# Fitting a nanobody to a DUF3572 domain-containing protein

The site on this DUF3572 domain-containing protein poses a mixed chemical problem. Its mostly helical surface sets greasy leucine, methionine and proline side chains beside charged aspartates and arginines, and a binder must compete with water to cover them. Our candidate is a 115-residue nanobody. Nothing here is measured: structures and binding outcomes alike are computed.

Target: MVPILHKAEPDLGSLADTCLGYLAENPDDLLRFMEFAGYDPASLRRSVGSAQLQRGLIDYFASNESILLALCANAAMTPESFMRVWHQLNPAG

Starting nanobody: QLQLVESGGGLVQAGGSMRLSCAASRNIYPYTMGWHRQAPGKQRELVAKIEAGKTDYADSVKGRFTISRDNTKNTVYLQMNSLKVEDTAVYYCAAQLVLSTNEYWGQGTQVTVSS

Predicted starting complex, target first:
Amino acid sequence: MVPILHKAEPDLGSLADTCLGYLAENPDDLLRFMEFAGYDPASLRRSVGSAQLQRGLIDYFASNESILLALCANAAMTPESFMRVWHQLNPAG
Amino acid sequence: QLQLVESGGGLVQAGGSMRLSCAASRNIYPYTMGWHRQAPGKQRELVAKIEAGKTDYADSVKGRFTISRDNTKNTVYLQMNSLKVEDTAVYYCAAQLVLSTNEYWGQGTQVTVSS
Repeated sequence: MVPILHKAEPDLGSLADTCLGYLAENPDDLLRFMEFAGYDPASLRRSVGSAQLQRGLIDYFASNESILLALCANAAMTPESFMRVWHQLNPAG
Repeated sequence: QLQLVESGGGLVQAGGSMRLSCAASRNIYPYTMGWHRQAPGKQRELVAKIEAGKTDYADSVKGRFTISRDNTKNTVYLQMNSLKVEDTAVYYCAAQLVLSTNEYWGQGTQVTVSS
């Protein structure tokens, strides 16, 4: 039996959707993200699916260990798989 | 869970004024906040809503009612002026988190406008 965690590396869009799903269930974290990224409710709705929002979500979770760990526990993923996507967005120069 | 508690309702004469309050248990910034009302035998209708400073009103209350919020108190207000008998209803505070389908409702507060 192959462990699920070895095989899965989520693409950017699906990982961002996972982040959004977490925030939709955790209003205090959603508020903090909106303050950090400069969204109001209307601009956040308009940005769903955009590359800018997807990158902003990945960056926010990657830079906040406690929320990253909470997301990973909720979504049955590893922080390592999350960080691999983040590194793809932020390749070493 | 978001909890909403309305207050300020009661009896008022036509032409009078009344202010309703809705105290929320959490920071309301990421929510669309609104007031709805339900008169006897009628369907519940939106009266006013506020989202990040933008307001919208039902035509029947435009110019007479004002929705506002105080984020430091997590409270939404409905100032009702020039009240009419047809404004008699139970008024409900409602909230919906951005990106969520979940709606939260208060218990309602009765407003009775007498002629």

Numbering runs sequentially along each chain, without an antibody scheme. All mutations are in the nanobody, whose binding loops are CDR1, CDR2 and CDR3. Each variant is compared with the parent sequence, the best design so far.

## 1. E51L

Problem: Glu51 in CDR2 rests against target Pro41 and forms a salt bridge with Arg45. Is E51L at least as good as the parent sequence?

Solution: No, it is predicted to fall short, with no reliable binding pose. Leucine cannot pair with arginine's charge, which probably explains the loss.

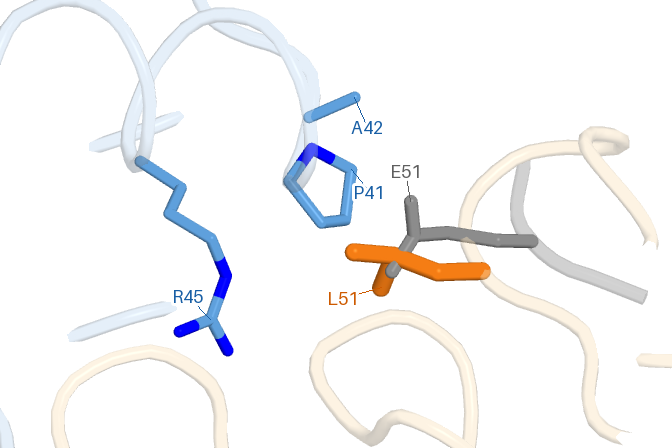
E51L beside target Pro41, Ala42 and Arg45, with the old side chain gray, the new one orange and target residues blue. Only one of the repeated predictions is pictured each time, with dashes for its possible hydrogen bonds; a bond that most other predictions lack is treated as absent in the text.

## 2. P30V

Problem: Pro30 in CDR1 lies against target Met34. Is P30V neutral for binding?

Solution: No, it is predicted to be detrimental, and the nanobody's placement becomes uncertain. Valine is also nonpolar, so the missing ingredient may be proline's restraint on the backbone.

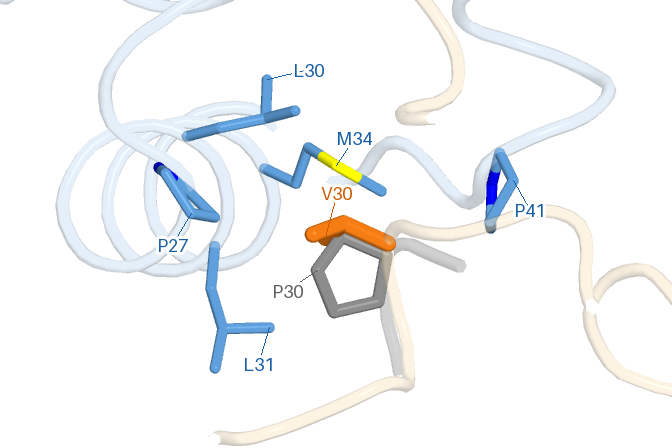
P30V near target Leu30, Leu31 and Met34.

## 3. S100Y

Problem: Ser100 in CDR3 only grazes target Ala24. Does S100Y improve binding?

Solution: No, the prediction is a regression, without a convincing pose. This part of the loop may lack room for an aromatic ring.

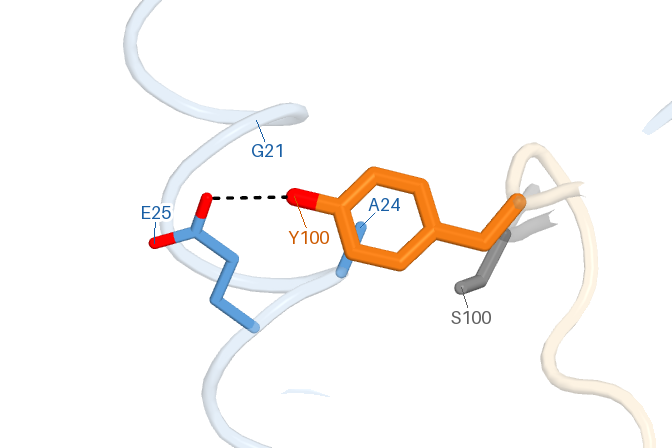
S100Y with target Gly21, Ala24 and Glu25.

## 4. L97F

Problem: Leu97 in CDR3 nestles against target Ala24, Pro27 and Leu30. Does L97F at least match the parent sequence?

Solution: No, predicted binding falls short, and no clear pose emerges. Phenylalanine keeps the greasy character, but its larger, flat ring probably fits this patch less well.

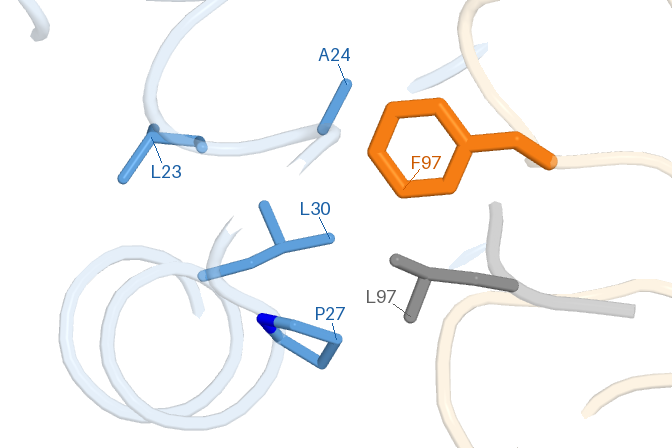
L97F beside target Ala24, Pro27 and Leu30.

## 5. V98W

Problem: Val98 in CDR3 contacts target Pro41, Leu44 and Arg45. Is V98W a neutral change?

Solution: No, it harms modelled binding and leaves the pose unresolved. Tryptophan is plausibly too bulky for the space valine fills.

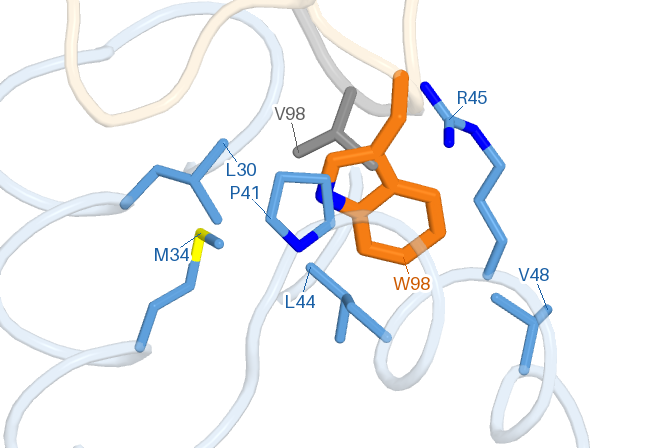
V98W overlaid on the parent's pose, near target Pro41, Leu44 and Arg45.

## 6. E51M

Problem: Binder Glu51 meets target Pro41 and pairs with Arg45. Is E51M an improvement?

Solution: No, computed binding regresses, with no dependable pose. Methionine is flexible and similar in length to glutamate, but uncharged. Together with E51L, this suggests that the charge matters.

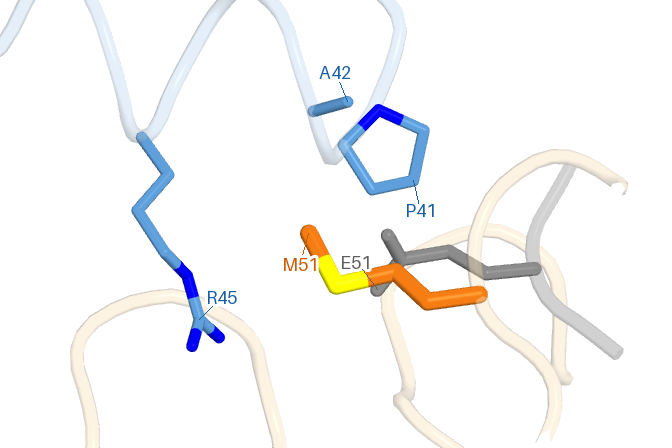
E51M with target Pro41, Ala42 and Arg45.

## 7. V98G

Problem: V98G removes the side chain lying against target Pro41, Leu44 and Arg45. Does it clear the bar set by the parent sequence?

Solution: No, it is predicted to fall below it, and its placement is unclear. Since glycine and tryptophan both lose, this position probably needs a compact side chain to fill it.

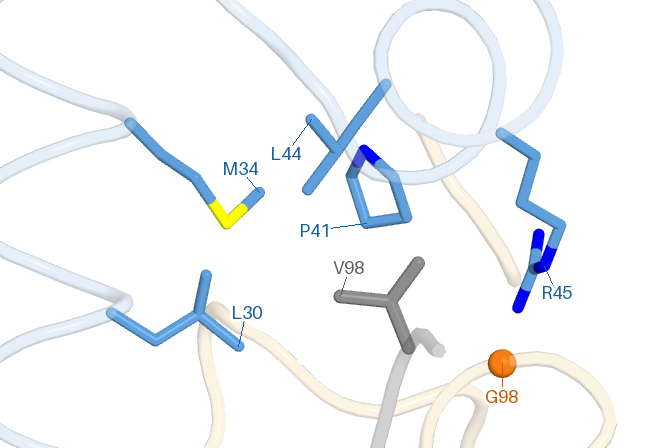
V98G overlaid on the parent's pose, near target Pro41, Leu44 and Arg45.

## 8. Y29E

Problem: Tyr29 in CDR1 spans target Leu31, Met34, Asp40 and Pro41. Does Y29E leave binding unchanged?

Solution: No, it is expected to hurt, and no trustworthy pose appears. Glutamate likely sacrifices the ring's broad packing and may also repel target Asp40.

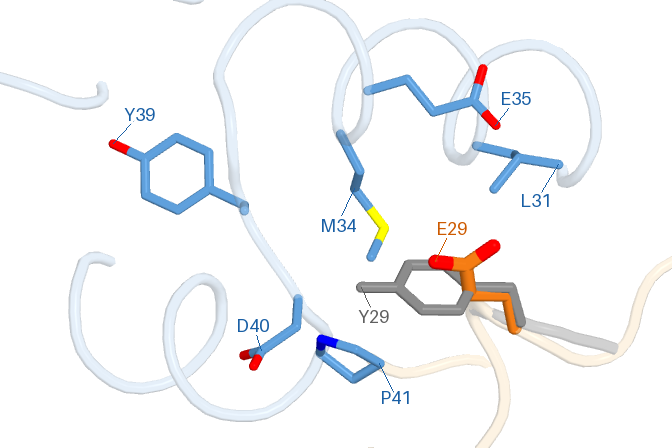
Y29E among target Leu31, Met34, Asp40 and Pro41.

## 9. Y29H+L99I

Problem: Binder Tyr29 covers the patch around target Met34, while Leu99 in CDR3 meets target Leu44 and Arg45. Does Y29H+L99I improve binding?

Solution: No, predicted binding worsens and the pose is uncertain. Histidine is smaller and more polar than tyrosine, and isoleucine branches closer to the backbone than leucine. Either could disturb packing.

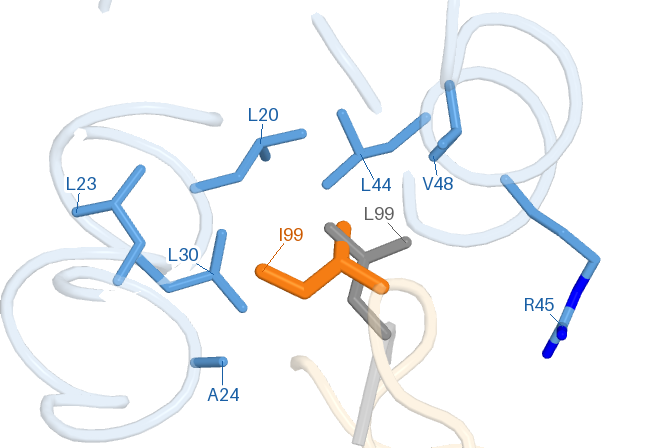
L99I near target Leu44, Arg45 and Val48.

## 10. T32V+S100E

Problem: Thr32 in CDR1 brushes target Arg45, and binder Ser100 brushes target Ala24. Is T32V+S100E at least as good as the parent sequence?

Solution: No, it falls short in the prediction, without a settled pose. Such faint contacts do not explain the loss, and the two mutations' effects cannot be separated.

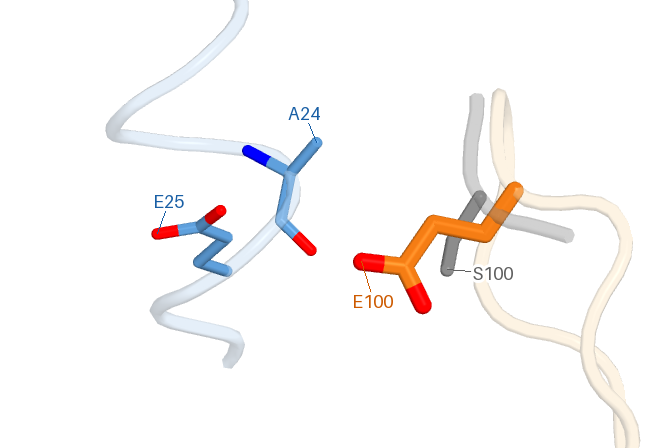
S100E beside target Ala24 and Glu25.

## 11. P30R+T32Y

Problem: Binder Pro30 leans on target Met34, while binder Thr32 scarcely reaches target Arg45. Is P30R+T32Y neutral?

Solution: No, it is computed to be detrimental, with no reliable arrangement of the pair. Losing proline may hurt, as P30V suggests, though added bulk at either position could contribute.

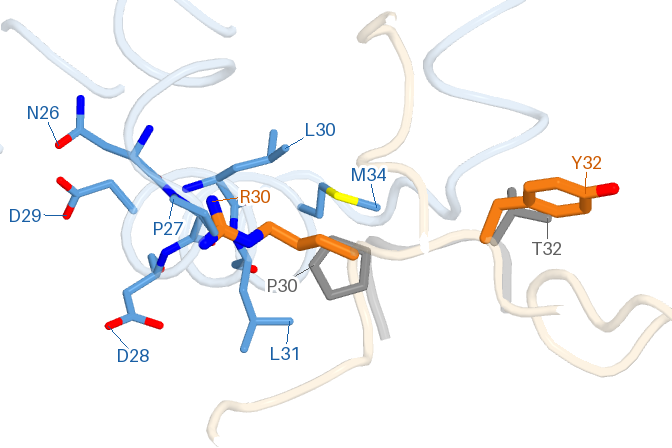
P30R+T32Y overlaid on the parent's pose, near target Pro27, Asp28, Leu31 and Met34.

## 12. Y31V

Problem: Tyr31 in CDR1 makes only glancing contact with target Pro27. Does Y31V bind better?

Solution: No, it is predicted to bind worse, and its pose is in doubt. Direct contact hardly accounts for this, but the ring might support the nanobody's own loops.

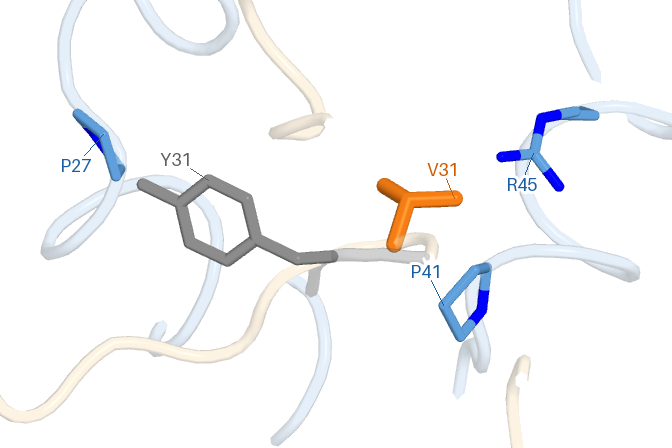
Y31V overlaid on the parent's pose, with target Pro27, Pro41 and Arg45.

## 13. A52G

Problem: Ala52 in CDR2 skims target Asp40 and Pro41. Does A52G at least equal the parent sequence?

Solution: Yes, and it is predicted to surpass it, so A52G is carried forward. Gly52 keeps the same light contacts, leaving the gain unexplained. Glycine's backbone freedom may let the loop settle more comfortably.

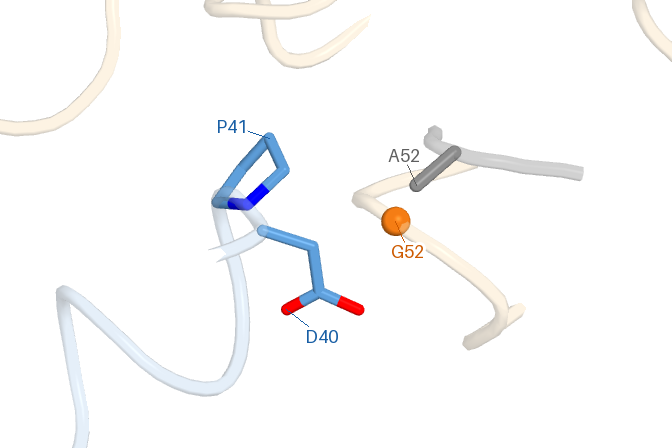
A52G beside target Asp40 and Pro41.

## 14. T32E+L97S

Problem: Binder Thr32 grazes target Arg45, and binder Leu97 covers target Ala24, Pro27 and Leu30. Is T32E+L97S neutral for binding?

Solution: No, the predicted loss is large, and no credible pose remains. Small, polar serine probably leaves the greasy patch uncovered, although the new glutamate may share the blame.

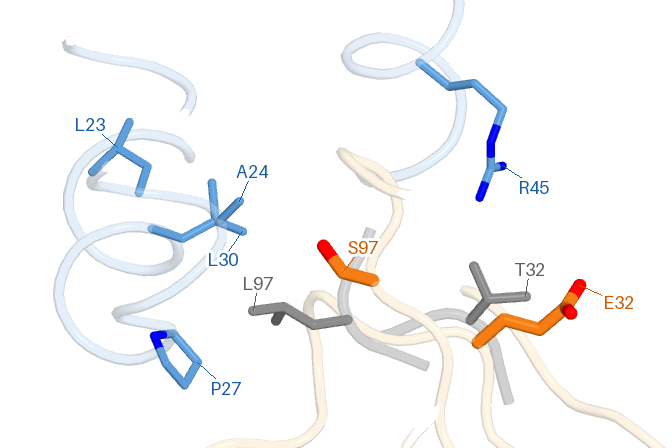
T32E+L97S with target Ala24, Pro27, Leu30 and Arg45.

## 15. L99W

Problem: In the current parent sequence, Leu99 sits against target Leu44 and Val48. Is L99W an improvement?

Solution: No, modelled binding regresses. Trp99 contacts target Leu20, Ala24, Leu30 and Leu44, and hydrogen-bonds to the Leu20 backbone. However, binder Tyr29 and Pro30 both lose their packing against target Leu31, and Tyr29 loses its hydrogen bond to the backbone of target Tyr39. The big ring seems to gain local contacts at CDR1's expense.

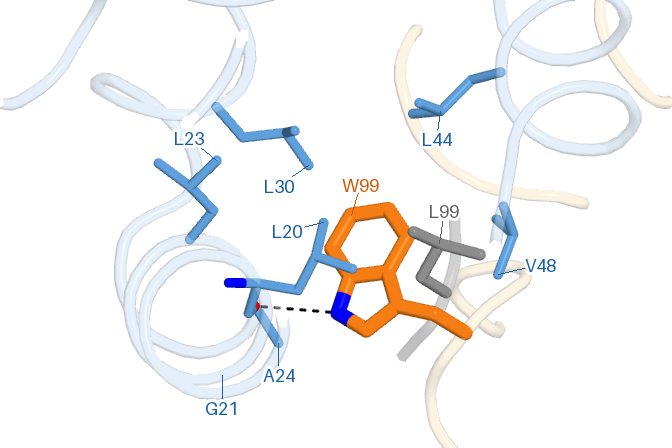
L99W among target Leu20, Ala24, Leu30 and Leu44.

## 16. S100G

Problem: Binder Ser100 still only just reaches target Ala24. Does S100G hold its own against the parent sequence?

Solution: Yes, and it comes out ahead in the prediction, so S100G is kept. Gly100 makes the same marginal contact. Given the losses with tyrosine and, in a double mutation, glutamate, small size or backbone freedom may be what helps.

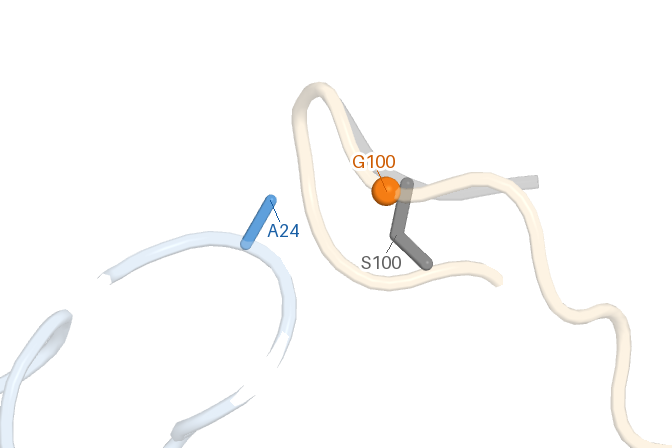
S100G beside target Ala24.

## 17. Y29F+K54E

Problem: Binder Tyr29 contacts target Leu31, Met34, Asp40 and Pro41 and hydrogen-bonds to the target's Tyr39 backbone. Lys54 in CDR2 brushes target Ala42. Is Y29F+K54E neutral?

Solution: No, it is predicted to be beneficial, and both mutations are kept. Phe29 preserves the ring's packing without the hydrogen bond. Glu54 settles against target Ala42 and forms a salt bridge with Arg46. That charge pairing is a plausible source of the gain, but neither mutation is tested alone.

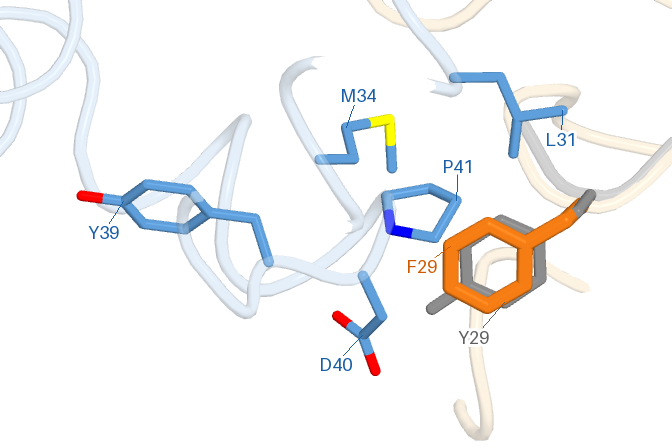
Y29F among target Leu31, Met34, Tyr39, Asp40 and Pro41.

## What this target wants

The best design carries Y29F+A52G+K54E+S100G. It has a confidently modelled interface and is predicted to bind far better than the start.

Final nanobody: QLQLVESGGGLVQAGGSMRLSCAASRNIFPYTMGWHRQAPGKQRELVAKIEGGETDYADSVKGRFTISRDNTKNTVYLQMNSLKVEDTAVYYCAAQLVLGTNEYWGQGTQVTVSS

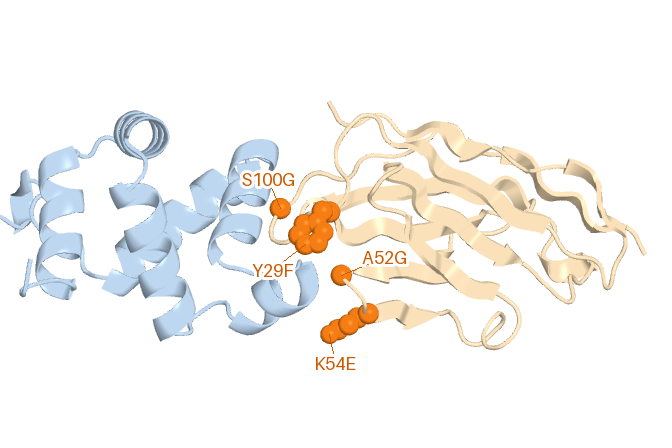
The final complex, with the target pale blue, the binder pale orange and side chains that differ from the start as orange spheres.

The predictions favor a closely fitted nonpolar center. In CDR1, that means an aromatic ring at position 29 and proline at 30, over target Leu31 and Met34, with binder Asn27 also meeting Leu31. In CDR3, it means aliphatic side chains of moderate size: Leu97 against target Ala24, Pro27 and Leu30, Val98 against target Pro41 and Arg45, and Leu99 against target Leu44, Arg45 and Val48.

Around that center, they favor complementary charges, with binder Glu51, Glu54 and Arg26 pairing with target Arg45, Arg46 and Asp28, respectively. Glycine is preferred at binder positions 52 and 100, and Tyr31 is worth keeping despite its slight contact.

The predictions argue against neutralizing Glu51, replacing Pro30, stripping away the nonpolar side chains, or putting bulky aromatics at binder positions 97 through 100.